# Mutating a minibinder against an Amycolatopsis STAS domain protein

The target is a STAS domain-containing protein from Amycolatopsis.

Target sequence: MTERIPFTRSNRDGPALHPAVPLPRPSAENLLRVQRIRWNDDLLVIAAAGEIDLATAGRLEQALRGRLPAATVLDLSEVGFLGVAGLRVIESAAVRARAERRTTGVVAEARPVLRLLHLFGSETQIPVYRRLDHAILEVSNQ

Starting binder sequence: MRVIEDLSDKESVRKEVEEALDKGEKNFFVLIKKEDNDEEMAQLIDDLAEEYGMTLKSFSVTRKDKDGNEVEYDAVSFSKKQ

The two are predicted to dock like this:
């Protein structure tokens, strides 16, 4: 069942030659985009797109730094890969939020990401949702 | 933050919104069945936000009832302006 149309369906025009441009150096910014979306004073949505691995997990960690509001939703619906380094960042934030009596939730759609999140939530599972709208309501109603 | 649900008429919506504000809630959701969210309800919601100086955001969400039927709602967020 498809609840969302894929974000991008690229049907690029035919091959055009472009002026040569020096290739940029790879960076974490090119591999993972992270955006903080403050819904209101009590609700923060952190949206990530790309891959979260050892090279990029720092960007996610930076977005989670500091005091989080009463409810935070980490939207990984556009994340195609989640490695152990990223999972540790997510867990550390969730443990800290719980210690401060704040709630968190994670949205994921890619099967590899879902599988890792489900396998790893041993002591206190981080709530995982398939849809952002459900996550916002459930995390907010706590 | 609160999610106010089980509302079916305009009197209930106004009452619950005003009670939340009287309790000092600055941000909350009101969950309205889409079938109940007609023009008069939408106007009431707009009027309440203007009256109390609040910002509205909304989205659709589908939830299952106790019988397993899917029911569509409008989730309306009331927030203090910032």
């Amino acid at each position: 069942m498809t609840e969302r149309i894929p974000f991008t369906r690229s049907n690029r025009d035919g091959p055009a030659l472009h002026p040569a441009v020096p290739l940029p150096r790879p960076s974490a910014e090119n591999l993972l985009r992270v955006q903080r979306i403050r819904w209101n004073d009590d609700l923060l949505v952190i949206a990530a797109a790309g891959e979260i691995d050892l090279a990029t997990a720092g960007r996610l960690e930076q977005a989670l730094r500091g005091r989080l509001p009463a409810a935070t939703v980490l939207d990984l619906s556009e994340v195609g890969f989640l490695g152990v380094a990223g999972l540790r960042v997510i867990e550390s934030a969730a443990v800290r939020a719980r210690a401060e009596r704040r709630t968190t939730g994670v949205v994921a759609e890619a099967r590899p990401v879902l599988r890792l999140l489900h396998l790893f939530g041993s002591e206190t599972q981080i709530p995982v949702y398939r849809r952002l709208d459900h996550a916002i309501l459930e995390v907010s109603n706590q | 933050m609160r999610v106010i649900e089980d509302l079916s008429d305009k009197e209930s919506v106004r009452k619950e919104v005003e009670e939340a504000l009287d309790k000092g809630e600055k941000n909350f959701f009101v969950l309205i069945k889409k079938e109940d969210n007609d023009e008069e309800m939408a106007q009431l919601i707009d009027d309440l936000a203007e009256e109390y100086g609040m910002t509205l955001k909304s989205f659709s969400v589908t939830r299952k009832d106790k019988d397993g039927n899917e029911v569509e709602y409008d989730a309306v967020s009331f927030s203090k302006k910032q």

Every structure and outcome here is a computed prediction, and no binding was measured.

## Trial 1: Glu5Asp, Asn27Ala, Phe29Leu

With Glu5Asp, Asn27Ala and Phe29Leu in the binder, the modelled interface deteriorates sharply. In the starting design, Phe29 reaches from strand 2 into a largely hydrophobic patch formed by target Trp39, Leu43, Ile136, Leu137 and Ser140, while Asn27 hydrogen-bonds to target Asp42. Leucine offers less surface and alanine cannot make that bond, so either could be responsible. The variant cannot be placed reliably, and the starting design remains the current lead.

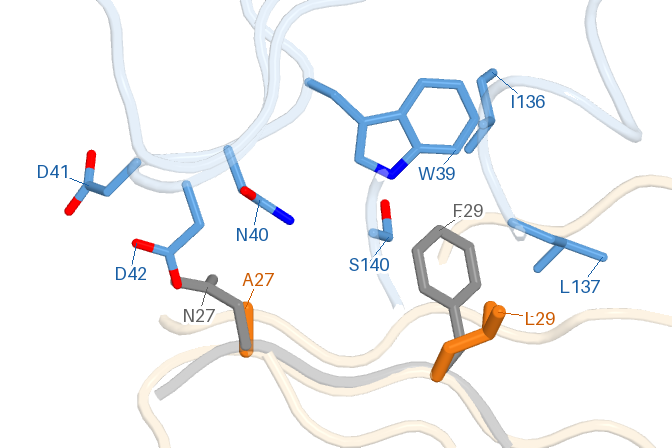
Phe29Leu and Asn27Ala near target Trp39, Asp42 and Leu137, with old side chains in gray, new ones in orange and target residues in blue. The close-ups each come from a single predicted structure, whose polar contacts are dashed; the text counts only contacts that most of the models share.

## Trial 2: Phe29Met, Leu31Ile, Ser79Gly

The combination of Phe29Met, Leu31Ile and Ser79Gly ranks far lower, with no dependable binding mode. Methionine is hydrophobic but lacks the flat ring that lies against the patch around target Trp39. Glycine removes the hydroxyl that bonds to target Asn40 and is also a poor strand former. Leu31 only grazes target Leu137 at this stage.

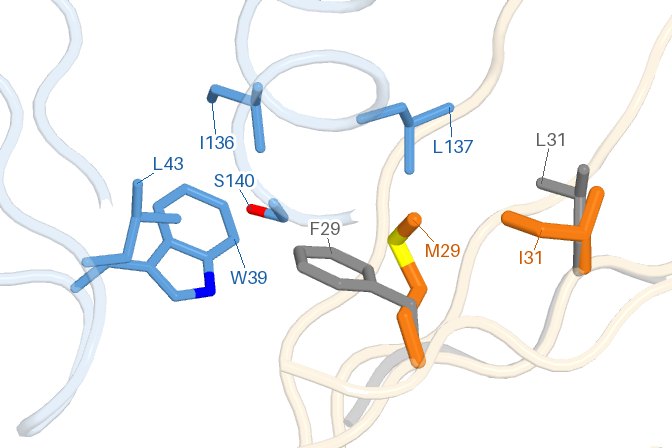
Phe29Met and Leu31Ile beside target Trp39, Leu43, Ile136 and Leu137.

## Trial 3: Ile32Val, Ser60Pro, Val61Thr

Ile32Val, Ser60Pro and Val61Thr give a much higher predicted affinity, and all three are carried into the current lead. Val61, on strand 3, rests against Asp133 and Leu137 of a target helix. Threonine has nearly the same shape, keeps those contacts and adds a hydrogen bond to Asp133. That is the most visible explanation, although Pro60 and Val32, which make little or no contact, may adjust the sheet. Binder Leu31 now settles against target Leu137, while binder Ser79 loses its bond to target Asn40.

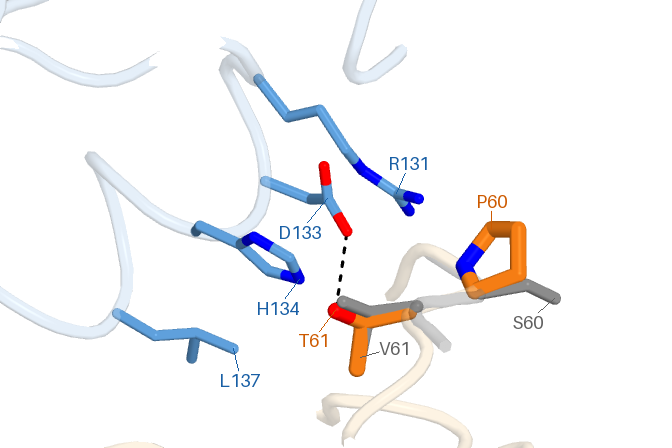
Val61Thr and Ser60Pro with target Arg131, Asp133, His134 and Leu137.

## Trial 4: Leu31Val, Glu39Pro, Arg63Tyr

Adding Leu31Val, Glu39Pro and Arg63Tyr is computed to be highly unfavorable. Valine shortens a side chain that reaches target Leu137. Binder Glu39 has no stable contact, but it lies in helix 2, which proline could distort. Arg63 merely brushes target Leu137, and without a trustworthy complex the tyrosine's own effect cannot be read.

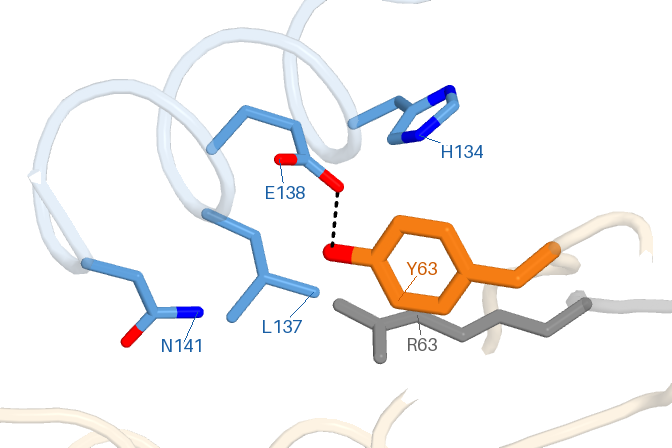
Arg63Tyr near target His134, Leu137, Glu138 and Asn141.

## Trial 5: Gln43Tyr, Arg63Lys, Ser79Phe

The variant with Gln43Tyr, Arg63Lys and Ser79Phe ranks lower than the current lead. Tyr43, on helix 2, newly touches target Arg4 and Pro6 and hydrogen-bonds to the Arg4 backbone, and Phe79 leans on target Asn40. However, Lys63 makes no lasting contact, and binder Val3 comes off target Leu137. Contacts gained near the target's N-terminus may be worth less than packing on that leucine.

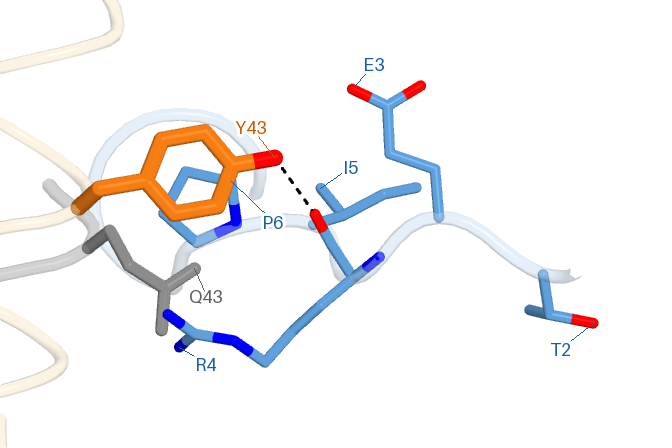
Gln43Tyr alongside target residues Thr2 to Pro6.

## Trial 6: Gln43His, Asp46Ala, Leu56His

Gln43His, Asp46Ala and Leu56His are expected to hurt badly, and the binder's position becomes uncertain. None of the original residues holds the target consistently, so the contacts do not explain this. One possibility is that a polar histidine in place of Leu56 on strand 3 unsettles the binder's own fold.

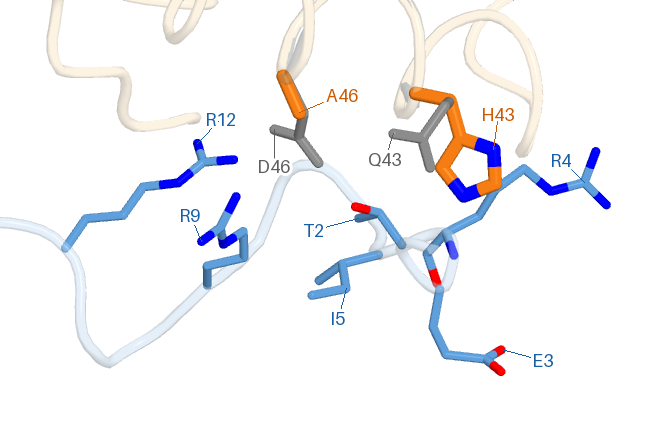
Asp46Ala and Gln43His near target Arg4, Ile5, Arg9 and Arg12.

## Trial 7: Val3Ser, Thr55His, Arg63Met

Predicted affinity is far lower with Val3Ser, Thr55His and Arg63Met, and no clear arrangement emerges. Val3, on strand 1, contacts target Leu137, Ser140 and Asn141, with a backbone hydrogen bond to the last. Serine could keep a backbone bond but gives up the branched, nonpolar surface. It is the likeliest cause, since Thr55 and Arg63 contribute little contact.

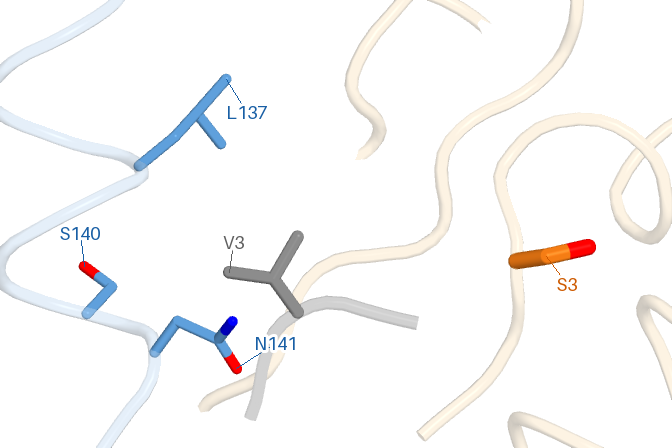
Val3Ser next to target Leu137, Ser140 and Asn141.

## Trial 8: Gln43Thr, Ser58Tyr, Gln82Leu

Together, Gln43Thr, Ser58Tyr and Gln82Leu rank much lower. Ser58, on strand 3, hydrogen-bonds to the backbone of target Phe7, and a tyrosine could hardly put its hydroxyl in the same spot. Gln82 only skims target Asp41, and Gln43 has no regular partner. The complex is too uncertain to confirm a cause.

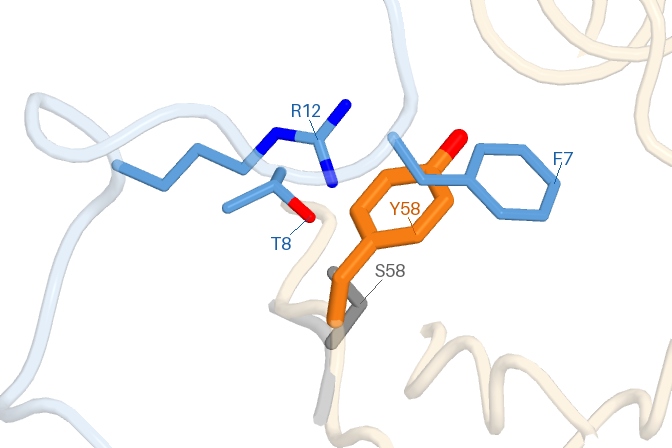
Ser58Tyr with target Phe7, Thr8 and Arg12.

## Trial 9: Phe29Val, Ala42Met, Ile45Tyr

After Phe29Val, Ala42Met and Ile45Tyr, the modelled interface deteriorates severely, leaving no credible placement. Valine is probably too short to span the patch from target Trp39 to Leu137. On helix 2, Ile45 rests on target Phe7 and Ala42 just reaches it, so larger residues there may add crowding.

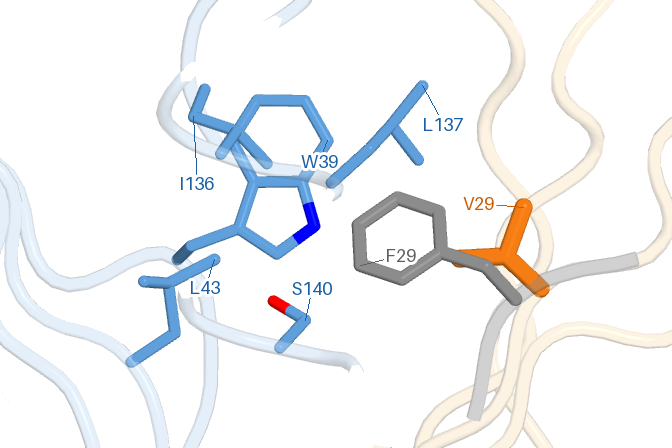
Phe29Val facing target Trp39, Leu43, Ile136, Leu137 and Ser140.

## Trial 10: Arg2Tyr, Phe59Leu, Ala75Gln

Arg2Tyr, Phe59Leu and Ala75Gln are computed to be strongly unfavorable, and the binder docks differently. In the current lead, Phe59 on strand 3 covers target Leu17, Trp39, Asp133, Ile136 and Leu137, while Ala75 on strand 4 sits against Leu137. Now Leu59 meets target Pro127 instead, and neither Gln75 nor Tyr2 keeps a contact. Losing the ring and putting a longer polar group beside Leu137 could each spoil the original fit.

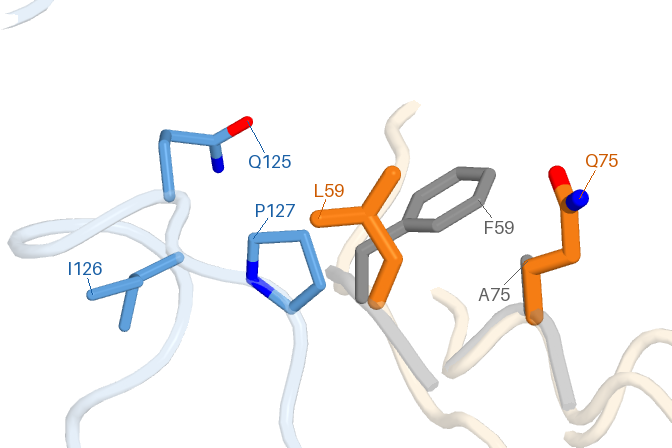
Phe59Leu and Ala75Gln with target Gln125, Ile126 and Pro127.

## Trial 11: Phe29Gln, Lys57Glu, Phe59Trp

With Phe29Gln, Lys57Glu and Phe59Trp, predicted affinity falls steeply and the docking is unresolved. All three positions contact target Trp39. Glutamine brings a polar amide into the hydrophobic patch, and tryptophan may be too bulky. Lys57 lies along Trp39 and hydrogen-bonds to its backbone, a bond that a charged glutamate cannot donate.

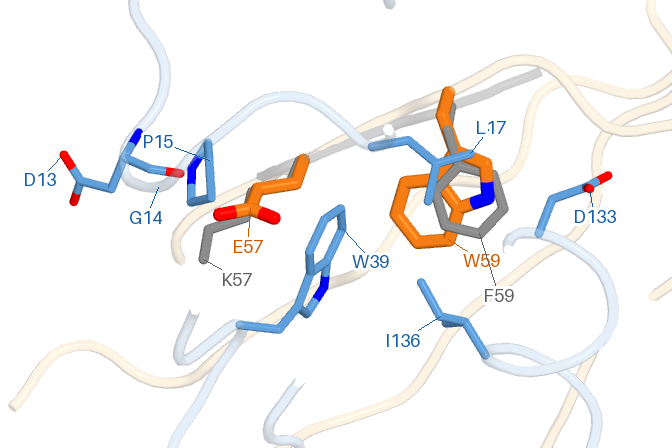
Phe59Trp and Lys57Glu around target Leu17, Trp39, Asp133 and Ile136.

## Trial 12: Ala42Val, Lys57Gln, Phe59Asn

A design carrying Ala42Val, Lys57Gln and Phe59Asn ranks far lower and finds no convincing orientation. Small, polar asparagine is a poor stand-in for a ring that covers target Trp39, Ile136 and Leu137, making it the main suspect. Gln57 can still donate a hydrogen bond, and Ala42 has only marginal contact with target Phe7.

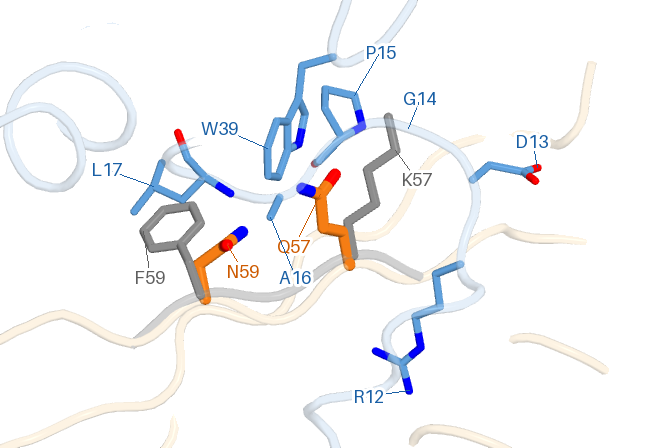
Phe59Asn and Lys57Gln near target Pro15, Leu17 and Trp39.

## Trial 13: Phe59Tyr, Arg63Ser, Ser79Ala

Phe59Tyr, Arg63Ser and Ser79Ala are expected to hurt considerably, with no well-defined complex. Arg63 and Ser79 make only glancing contacts in the current lead, which points toward position 59. Tyrosine keeps the ring, but its hydroxyl may lack room or a partner near target Trp39 and Ile136.

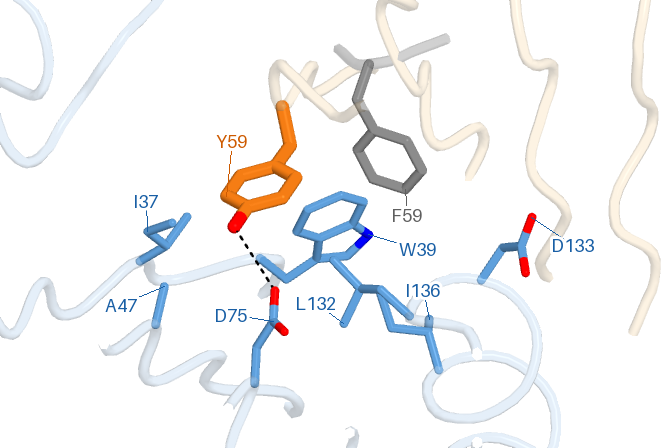
Phe59Tyr among target Ile37, Trp39, Asp133 and Ile136.

## Trial 14: Met1Leu, Asp74Trp, Ser77Asp

The set Met1Leu, Asp74Trp and Ser77Asp ranks much lower. Leu1 still touches target Asp42 and Ser140, and Trp74 still touches target Phe7. Asp77, on strand 4, keeps the hydrogen bond to target Trp39 and adds one to Asn40, but loses serine's packing against the tryptophan. Burying a charge there could be costly, though the contacts alone do not account for so large a drop.

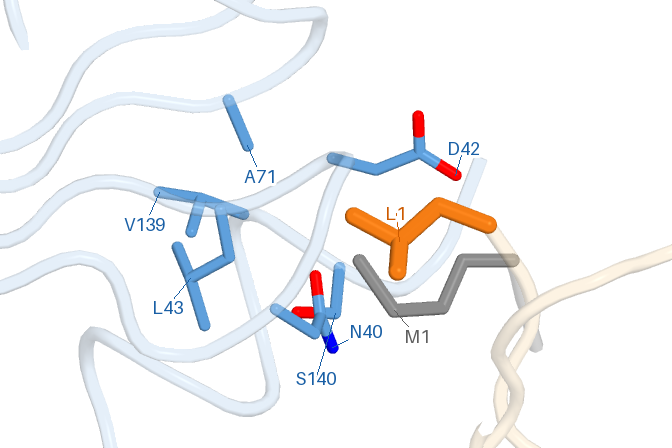
Met1Leu beside target Asn40, Asp42, Leu43 and Ser140.

## Trial 15: Glu5Lys, Glu19Lys, Arg63Tyr

With Glu5Lys, Glu19Lys and Arg63Tyr the modelled interface improves, and this variant becomes the current lead. Where Arg63 only brushed target Leu137, Tyr63 lays its ring against target His134 and Leu137 and hydrogen-bonds to Glu138. A ring with a polar tip suits this mixed helix surface. Binder Ser79 also regains its bond to target Asn40. The lysines add no contacts, though their charge may matter. The same tyrosine appears in trial 4, which suggests that its companions caused the loss there.

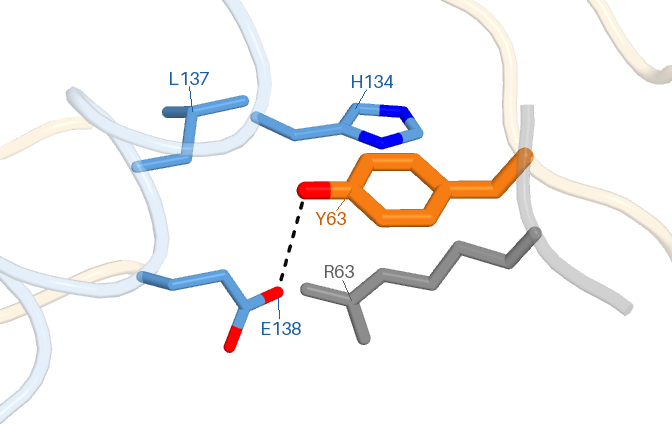
Arg63Tyr against target His134, Leu137 and Glu138.

## Trial 16: Ala42Glu, Asp46Ala, Met54Tyr

Ala42Glu, Asp46Ala and Met54Tyr are computed to be favorable and join the current lead. None has a persistent target contact before or after. Elsewhere, binder Lys26 gains a salt bridge to target Asp41, while binder Val3 loses contact with target Ser140. The benefit may be indirect, for instance through alanine's preference for a helix. Asp46Ala is evidently tolerable here, despite trial 6.

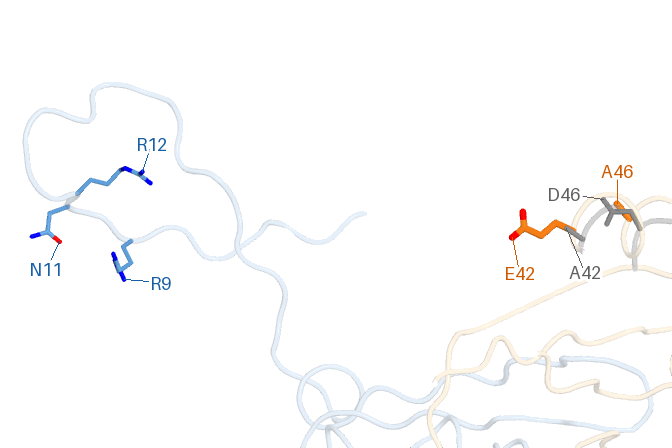
Asp46Ala and Ala42Glu near target Arg9, Asn11 and Arg12.

## Trial 17: Leu31Ala, Tyr63Phe, Ser79Glu

Predicted affinity drops a long way with Leu31Ala, Tyr63Phe and Ser79Glu, and the binder has no reliable position. Alanine shrinks the side chain resting on target Leu137, and phenylalanine lacks the hydroxyl that bonds to target Glu138. Glutamate replaces the serine bonded to target Asn40, bringing negative charge near target Asp41 and Asp42. Any of these could contribute.

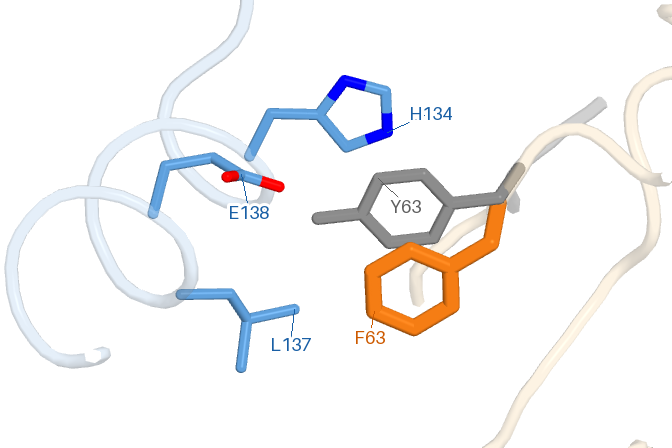
Tyr63Phe with target His134, Leu137 and Glu138.

## Trial 18: Met1Ala, Lys5Glu, Lys57Gln

Met1Ala, Lys5Glu and Lys57Gln rank lower. Met1 nestles against target Asp42, Leu43 and Ser140 and makes a backbone hydrogen bond with Gln142, whereas Ala1 only grazes target Asn141. Binder Ser79 also loses its bond to target Asn40. Gln57 preserves both of lysine's interactions with target Trp39, so the shortened first residue looks more costly, although reversing the charge at position 5 may matter too.

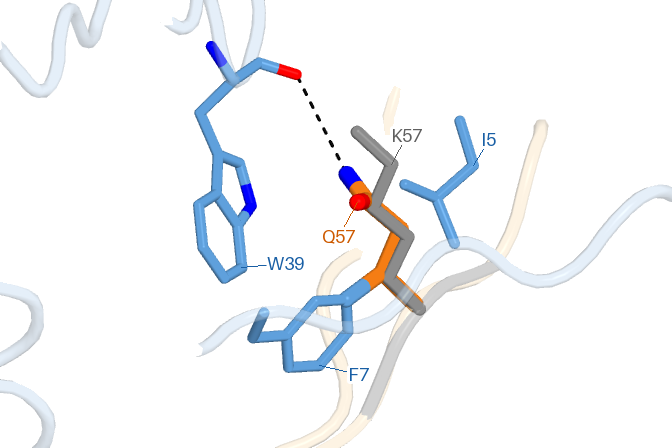
Lys57Gln near target Ile5, Phe7 and Trp39.

## Trial 19: Arg2Tyr, Leu31Lys, Tyr63Lys

Introducing Arg2Tyr, Leu31Lys and Tyr63Lys is expected to hurt greatly, and the predicted placement is unreliable. Both lysines replace side chains that cover target Leu137, putting charges beside a nonpolar surface. Lys63 might in principle pair with target Glu138, but it has no ring to set against target His134. Arg2 has little contact to lose.

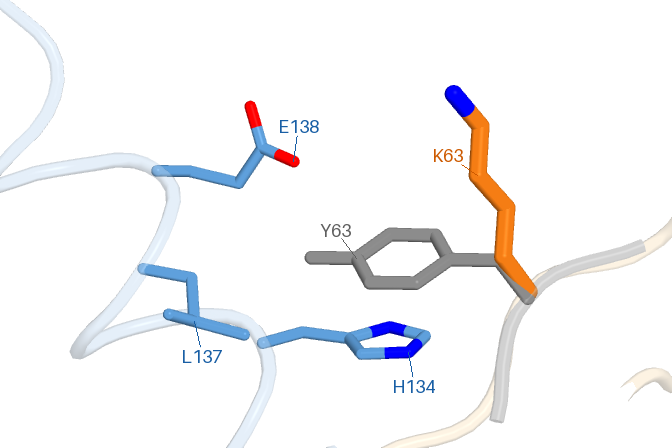
Tyr63Lys beside target His134, Leu137 and Glu138.

## What this target wants from a binder

The best design is the one from trial 16, which ranks far higher than the start and has a confidently predicted interface. It carries Glu5Lys, Glu19Lys, Ile32Val, Ala42Glu, Asp46Ala, Met54Tyr, Ser60Pro, Val61Thr and Arg63Tyr.

Final binder sequence: MRVIKDLSDKESVRKEVEKALDKGEKNFFVLVKKEDNDEEMEQLIADLAEEYGYTLKSFPTTYKDKDGNEVEYDAVSFSKKQ

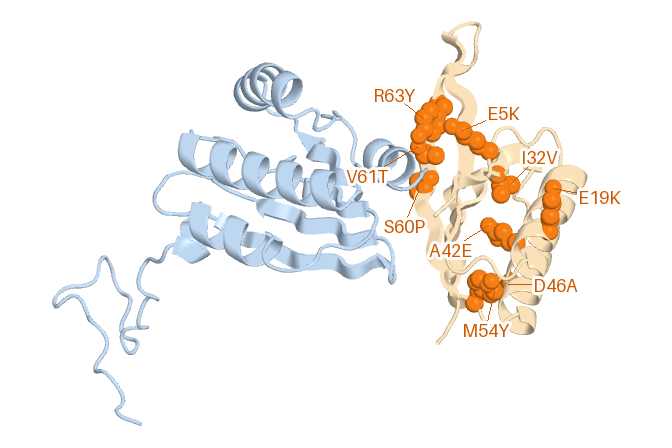
The whole final complex, with the target in pale blue, the binder in pale orange and side chains that differ from the start as orange spheres.

Mutations always come in groups here, so individual preferences are inferences. The predictions favor a binder sheet that covers target Trp39, Leu43, Ile136 and Leu137, with phenylalanine at binder positions 29 and 59. Every variant replacing either ring ranks far lower, even with tyrosine or tryptophan at 59. Binder Val3, Leu31 and the small Ala75 surround target Leu137, and a long nonpolar side chain at position 1 reaches target Leu43.

Around that core, the predictions favor well-placed polar groups: binder Thr61 for target Asp133, Tyr63 for target Glu138, Asn27 for target Asp42 and Lys26 for target Asp41. Small hydroxyl side chains at binder positions 77 and 79 suit target Trp39 and Asn40. Position 57 appears to need a hydrogen-bond donor for the target's Trp39 backbone.

The modelled results argue against shrinking the core side chains, placing charges or large polar groups on the hydrophobic patch, and giving up packing on target Leu137 for extra contacts at the periphery.